Scientist: The target is the basal-body rod modification protein FlgD, from Gammaproteobacteria: MINLNALTGSGVTQQSEQKSAPGEIGQEDFLRLMVAQLRNQDPFSPMDSGEFLSQIAQLTTATGIQGLQQSFEQFTANIRADQALQAASLIGRTVVVESEVGYLTSDGSLTGMLQLPVRAGDVKVAIYAMNGELVQEIALGQLEPGEIDFEWDGKNAQGKAMPPGNYYMVASAVIDGQAWSVPTYVTAEVQSVALGKGGNAPRLSLAGLGEVDLTAVSKVR

The starting binder is this nanobody: QVQLQESGGGLVQPGGSLRLSCAASGSNPNMLIAGWYRQVPGKERELVATIVSGGFTDFADSARGRFTISRGNAKNTVYLQMNNLKPEDTAVYYCWSINSPTDPDMTWGQGTQVTVSS

This is the structural model for those sequences.
Amino acid sequence: MINLNALTGSGVTQQSEQKSAPGEIGQEDFLRLMVAQLRNQDPFSPMDSGEFLSQIAQLTTATGIQGLQQSFEQFTANIRADQALQAASLIGRTVVVESEVGYLTSDGSLTGMLQLPVRAGDVKVAIYAMNGELVQEIALGQLEPGEIDFEWDGKNAQGKAMPPGNYYMVASAVIDGQAWSVPTYVTAEVQSVALGKGGNAPRLSLAGLGEVDLTAVSKVR
Amino acid sequence: QVQLQESGGGLVQPGGSLRLSCAASGSNPNMLIAGWYRQVPGKERELVATIVSGGFTDFADSARGRFTISRGNAKNTVYLQMNNLKPEDTAVYYCWSINSPTDPDMTWGQGTQVTVSS
């Protein structure tokens, strides 16, 4: 218990009931402690006023930091609860996520999307098997800026159907005579939501793609 | 133009761990897709693990749960952490990568021996 301004010296030891609002050791209490300290300073045991004030300032700062930490924790919890409600509303919906991996269904298709910021030539998507072998190239040609959907029919360059499962996508485009990598996006149905705690965002379980963070969703369809 | 150099192989007792490294060098050492194969003498190479530039990883069933694959910070290096090693994991381990969006050819390392025996 550190006393300042309004409460110092040999005077009354005042105890107020503890408040539930940390960081509320107010300026009134500080001033009261300081005044009491100044009025009751014993010439045989003078207190260093600078050291006393420094200790009170440190206590006030520490109390404020604790209050801020508690407010931040509550703010974070409220954000997570709101995120959980938003995530739960996605169950059964189709979302768009950035992914280098797409899932080829047993029905024989893999769909995805590109986002082109500028007009680009020689746009293509290379499809690789898990073992690193090139399976197919999807040539999209010259395209205007925007969202571009693409689909792979699940067949290799010889027309043979490939097994269902994960395939890697590498998209490229030519802009001003140079090849650039282009991010790929996929759509997937949300099957379930896992609620996160302790700083973790909710996670979505996507059909064929496993779990992703809610923050990885770029679009809901 | 990209060359891959593996390191970290050696002799280890069953239940032990090793960390393999693969460093890419050359004029364009992007590792868009990279991974590890292994080969037991007299057998075909088999896939162990794959990592893509965005961080997605995949594993063969024999490695899942025991091995992890990762990238070095801001470097063209891929690591394979192998835990709980078994005698069946004895093989030459090869790093591979796809290094350009316009060149589908895999680049291979020279291999590093891993031996698991008591």

Numbering each chain sequentially, how does it sit?

Colleague: Binder Y37, L47, T50, D58, W96 and M106 gather around the target loop from M130 to G132. CDR2 also meets target E100, V101 and Y168, while binder I33, I98 and P104 rest against target Y128. All structures and binding outcomes here are computed, not measured.

Scientist: What about W to S at position 96 with I to H at position 98?

Colleague: In CDR3, W96 lies against target N131 and G132, and I98 against Y128. This mutant comes out far behind the starting design in the prediction, with no reliable placement. Losing nonpolar surface probably hurts, though either substitution could be responsible.

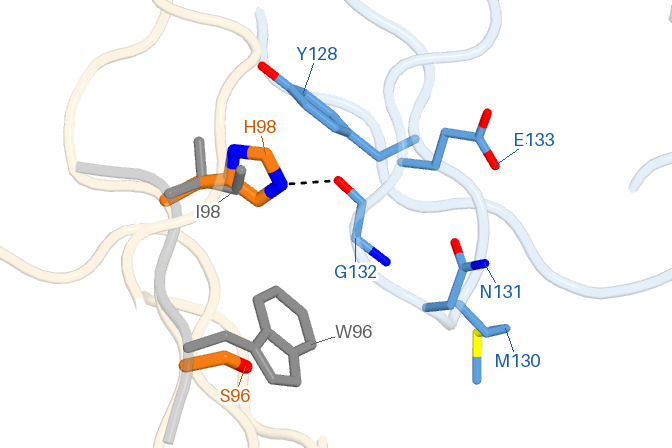
W to S at position 96 and I to H at position 98 near target Y128, N131 and G132, with old side chains gray, new ones orange and target residues blue. Each close-up shows one of several predicted models, with close polar atoms joined by dashes; the description keeps to bonds found in a majority of the models.

Scientist: And T to E at position 50 with F to L at position 56, in CDR2?

Colleague: T50 hydrogen-bonds to the target's M130 backbone and touches Y168; F56 covers target V101 and Y168. The pair falls far behind in the prediction and cannot be placed confidently. Burying a charge or losing the ring might explain it.

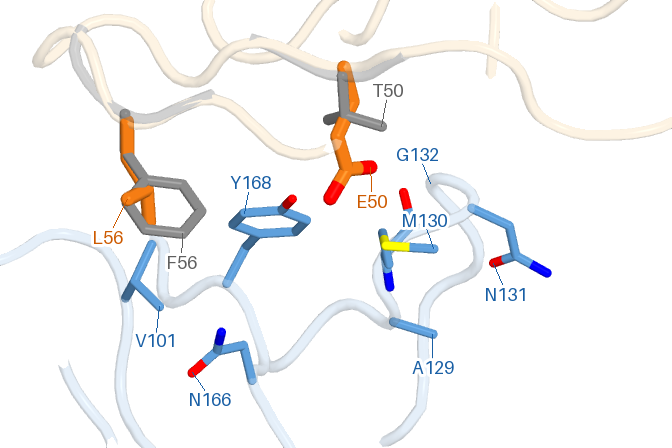
T to E at position 50 and F to L at position 56, overlaid on the earlier pose near target V101, M130 and Y168.

Scientist: What of T to W at position 50 alone?

Colleague: That replaces the hydroxyl beside target M130 with a large ring system. The prediction puts it far behind, without a dependable pose. The space may be too tight.

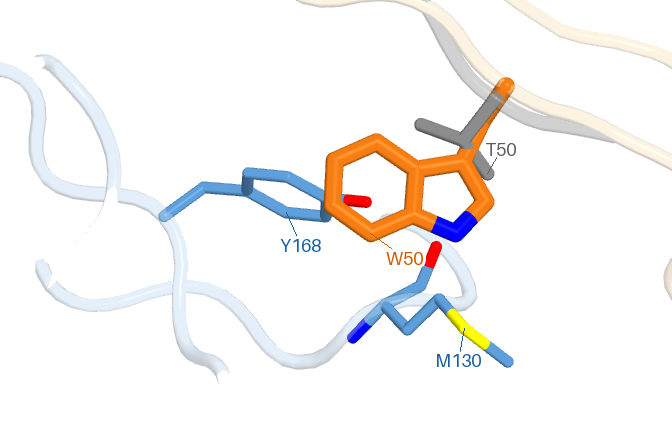
T to W at position 50, overlaid on the earlier pose near target M130 and Y168.

Scientist: And T to L at position 50?

Colleague: The same contacts with target M130 and Y168 are at stake. Leucine also comes out far behind, its predicted placement uncertain. All three replacements are larger than threonine and lack its hydroxyl, so size, hydrogen bonding or both probably matter.

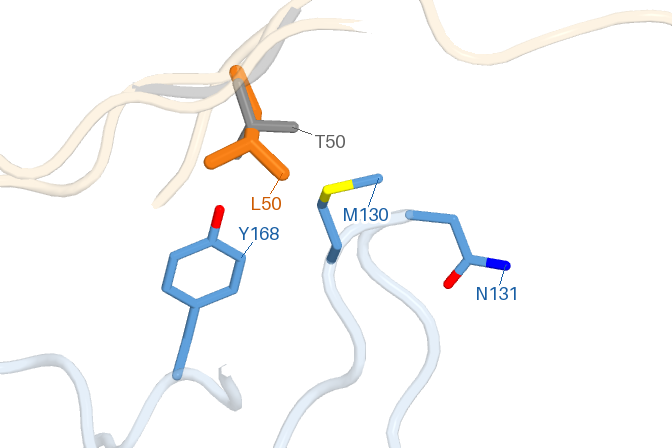
T to L at position 50, overlaid on the earlier pose near target M130, N131 and Y168.

Scientist: How about L to F at position 32 with P to D at position 104?

Colleague: L32, in CDR1, grazes target V170; P104, in CDR3, sits against target Y128 and L134. The mutant lands far behind in the prediction, with no trustworthy pose. Aspartate may suit that nonpolar patch poorly, but its effect isn't isolated.

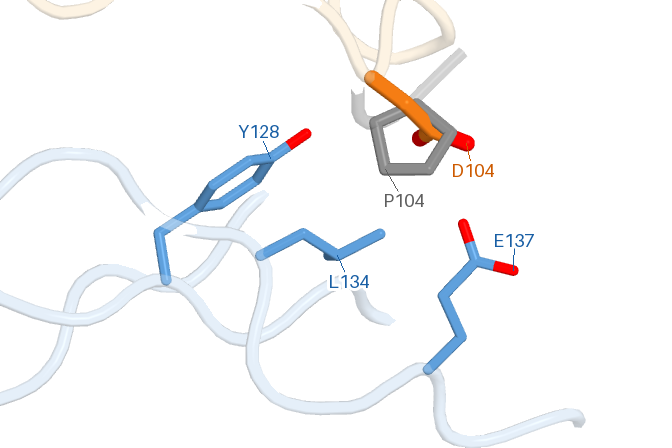
P to D at position 104, beside target Y128, L134 and E137.

Scientist: What does S to R at position 53 do?

Colleague: S53, in CDR2, hydrogen-bonds to target E100. Arginine comes out ahead in the prediction, making this the current lead. It only brushes E100, but binder I33 gains target V170 and binder P101 gains target S172. A small shift in seating or general charge attraction seems likelier than a salt bridge.

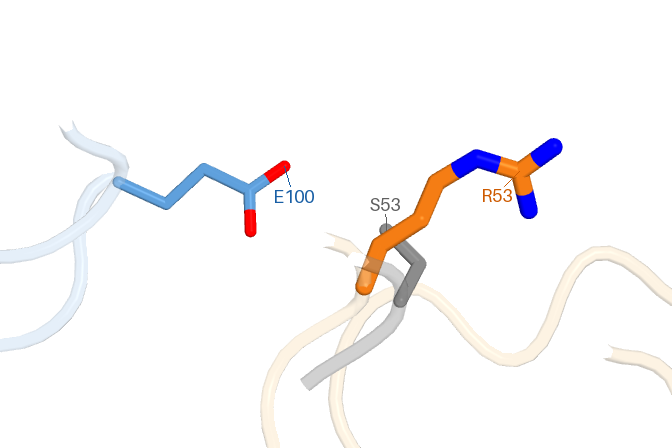
S to R at position 53, beside target E100.

Scientist: Keeping R53, what about F to T at position 56 with P to L at position 101?

Colleague: F56 contacts target V101 and Y168, and P101, in CDR3, meets target S172. This comes out behind the current lead in the prediction. Leucine adds target A179, W180 and S181, but threonine loses Y168. The missing aromatic contact may outweigh those gains.

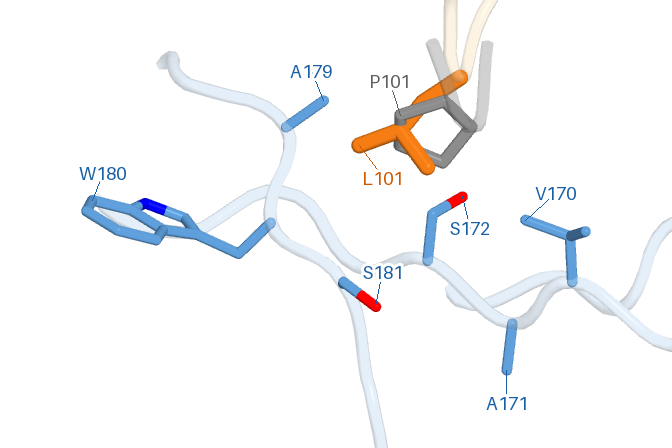
P to L at position 101, near target S172, A179, W180 and S181.

Scientist: And I to A at position 33 with T to L at position 102?

Colleague: I33, in CDR1, spans target Y128, Y168 and V170; T102, in CDR3, skims target S172 and A179. The prediction places the mutant behind. Leucine settles against A179, alanine keeps only Y168, and CDR2 contacts rearrange. Alanine is plausibly too short to bridge that patch.

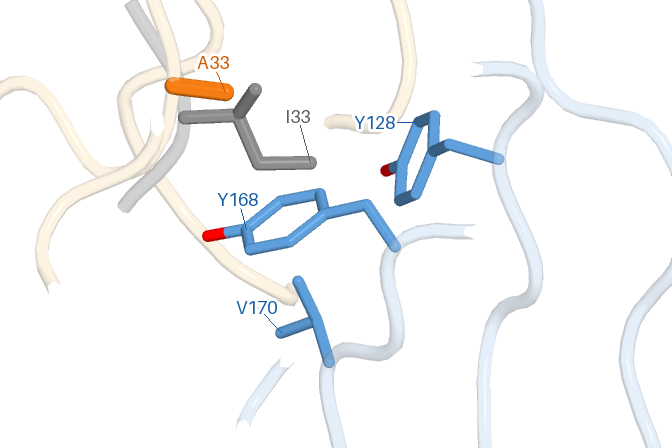
I to A at position 33, near target Y128, Y168 and V170.

Scientist: What about R to K at position 53 with W to S at position 96?

Colleague: R53 lightly touches target E100, while W96 covers target N131 and G132. The pair comes out far behind in the prediction, with no settled pose. Lysine keeps the charge, so I suspect the lost tryptophan.

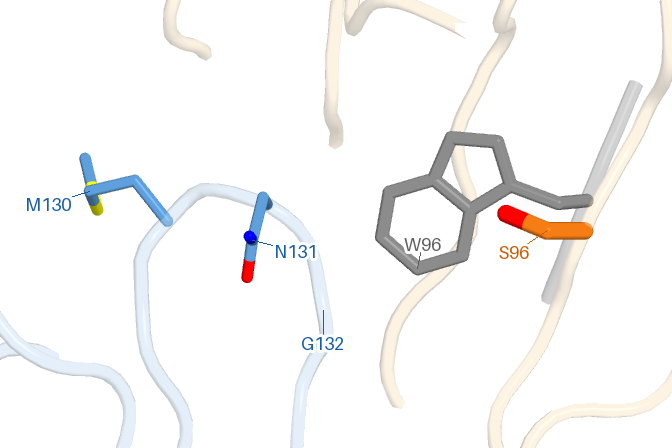
W to S at position 96, beside target M130, N131 and G132.

Scientist: And R to S at position 53 with T to Y at position 102?

Colleague: Both old contacts are faint: R53 with target E100, T102 with target S172 and A179. In the prediction, this falls behind. Serine bonds to E100 again, and tyrosine bonds to S172 while contacting target K124 and A179. However, binder P104 loses target Y128. That, or giving up arginine, may offset the new bonds.

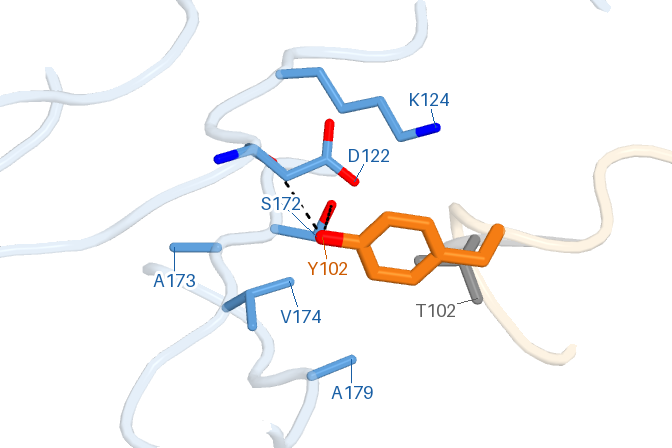
T to Y at position 102, near target K124, S172 and A179.

Scientist: How do I to V at position 33 and I to S at position 98 fare?

Colleague: Both isoleucines touch target Y128, and I33 also reaches Y168 and V170. The mutant ends up far behind, lacking a credible predicted pose. Trimming both probably leaves Y128 poorly covered.

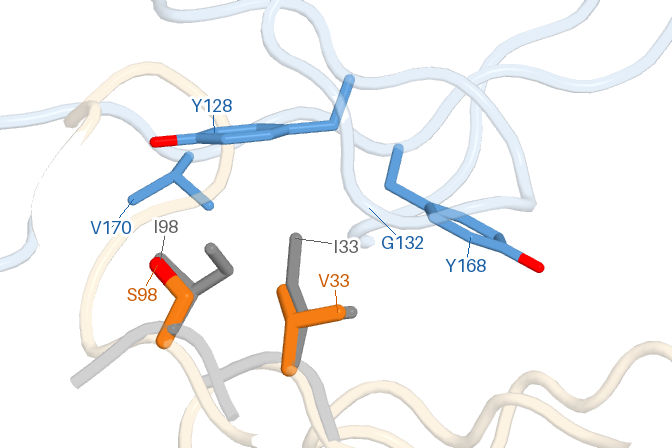
I to V at position 33 and I to S at position 98, overlaid on the earlier pose near target Y128, Y168 and V170.

Scientist: What of R to S at position 53 with M to Q at position 106?

Colleague: R53 grazes target E100, and M106, in CDR3, rests on target G132. This comes out behind in the prediction, although serine bonds to E100 and glutamine to the target backbone at N131 and G132. Those bonds may not repay the cost of displacing water, or arginine's absence may dominate.

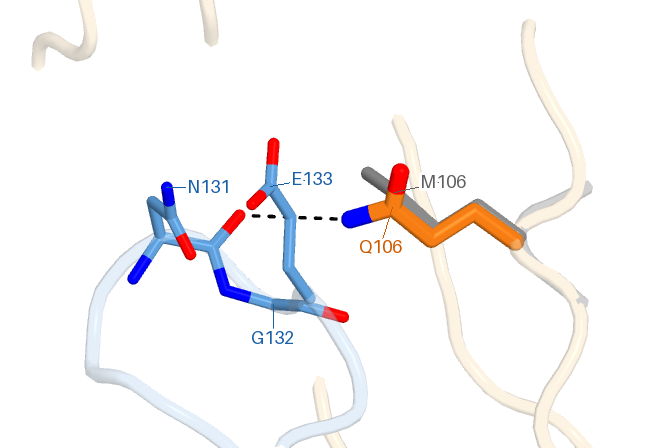
M to Q at position 106, beside target N131, G132 and E133.

Scientist: And D to R at position 58?

Colleague: D58, in CDR2, leans on target M130. The prediction has arginine behind. It keeps that contact and adds a hydrogen bond to target N166, so the contacts don't explain the result.

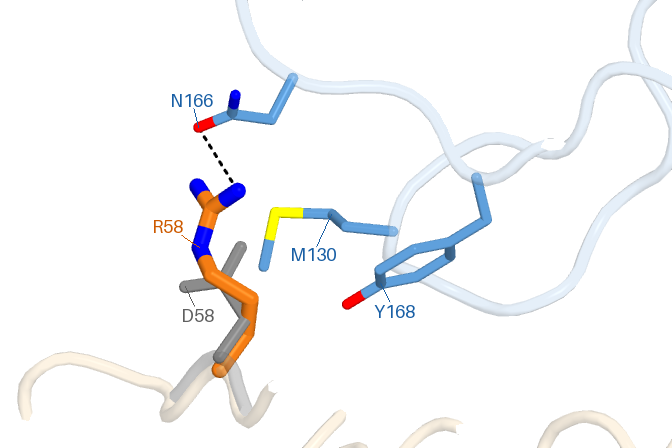
D to R at position 58, near target M130, N166 and Y168.

Scientist: What about R to N at position 53 with W to L at position 96?

Colleague: R53 just reaches target E100; W96 lies over target N131 and G132. The mutant comes out far behind in the prediction, with no reliable placement. The loop may need a broad, flat ring, although W96 is never changed alone.

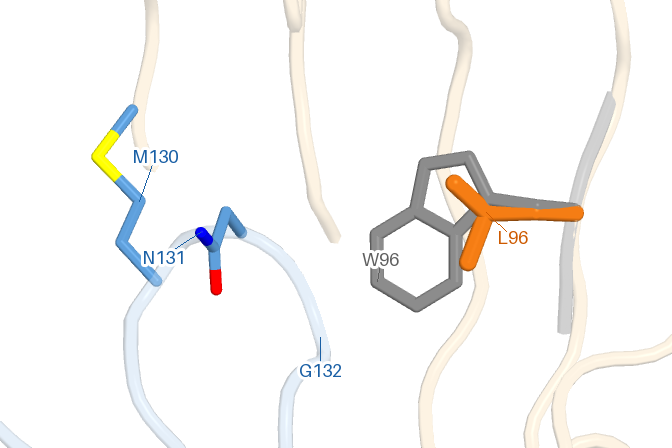
W to L at position 96, overlaid on the earlier pose near target M130, N131 and G132.

Scientist: And G to Y at position 54 with P to Y at position 104?

Colleague: G54, in CDR2, bonds through its backbone to target E100, and P104 meets target Y128 and L134. The pair finishes behind in the prediction. Those contacts survive, Y54 presses against E100, and Y104 adds target A126 and a hydrogen bond to E137. Contacts don't account for this; glycine and proline may help shape their loops.

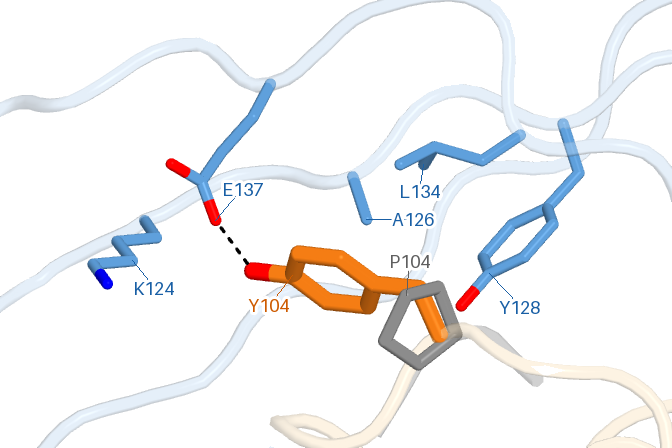
P to Y at position 104, near target A126, Y128, L134 and E137.

Scientist: How about R to K at position 53 with P to T at position 101?

Colleague: R53 brushes target E100, and P101 contacts target S172. This mutant comes out behind in the prediction. Lysine's contact stays faint, while threonine moves to target V170. Among other shifts, binder L32 gains target Y168, but binder T50 loses it and I33 loses V170. Removing proline may change how the binder sits.

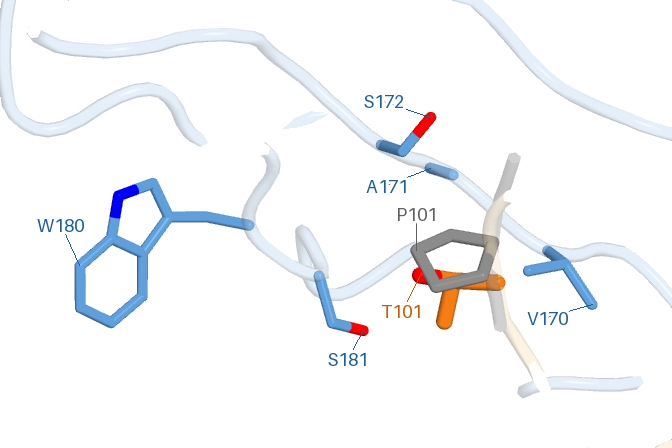
P to T at position 101, near target V170, S172 and S181.

Scientist: What of F to Y at position 56 with D to Y at position 58?

Colleague: F56 covers target V101 and Y168, and D58 touches target M130. The mutant comes out ahead in the prediction and becomes the current lead. Both tyrosines keep those contacts, and Y56 hydrogen-bonds to target N166. Binder T50 gains target N131 and a bond to Y168, and binder M106 gains target E133, though binder L47 loses M130. Adding a hydroxyl while keeping the ring plausibly helps, but neither substitution can be credited alone.

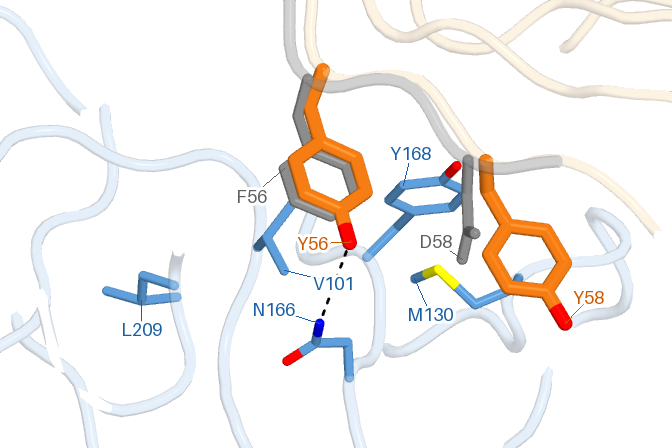
F to Y at position 56 and D to Y at position 58, near target V101, M130, N166 and Y168.

Scientist: From that lead, what does Y to L at position 58 do?

Colleague: Y58 lies against target M130. Leucine comes out far behind in the prediction. It still touches M130, as binder L47 now does again, but binder T50 loses target N131 and its bond to Y168, and binder P101 loses target S181. Tyrosine may support a seating that leucine cannot.

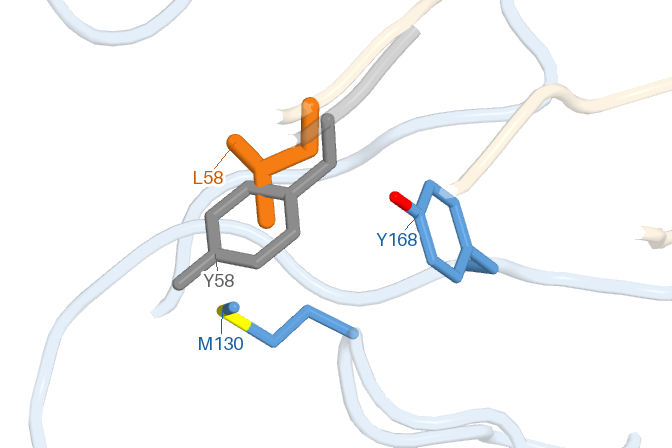
Y to L at position 58, beside target M130 and Y168.

Scientist: Which design is best overall?

Colleague: The one carrying S to R at position 53, F to Y at position 56 and D to Y at position 58. It comes out far ahead of the start in the prediction, with a confidently modelled interface: QVQLQESGGGLVQPGGSLRLSCAASGSNPNMLIAGWYRQVPGKERELVATIVRGGYTYFADSARGRFTISRGNAKNTVYLQMNNLKPEDTAVYYCWSINSPTDPDMTWGQGTQVTVSS

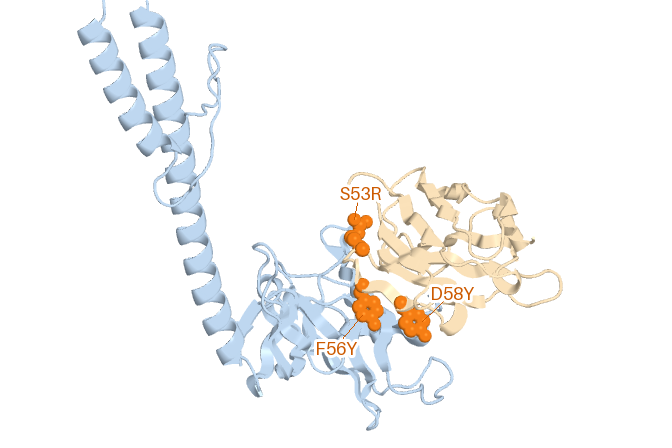
The final complex, with the target pale blue, the binder pale orange and side chains that differ from the start as orange spheres.

Scientist: So what does this target want from a binder?

Colleague: Around the target's M130 to G132 loop, the predictions favor a small, hydrogen-bonding threonine at binder position 50 and, apparently, a broad tryptophan at 96. They favor tyrosines at 56 and 58, facing target Y168, N166 and M130, and arginine at 53 near target E100. Paired substitutions also suggest keeping nonpolar bulk at 33 and 98 against target Y128, glycine at 54, and prolines at 101 and 104.

They argue against enlarging position 50, shrinking the nonpolar anchors, or putting leucine or arginine at 58. Extra hydrogen bonds alone are a poor guide, since several mutants gain them and still come out behind in the prediction.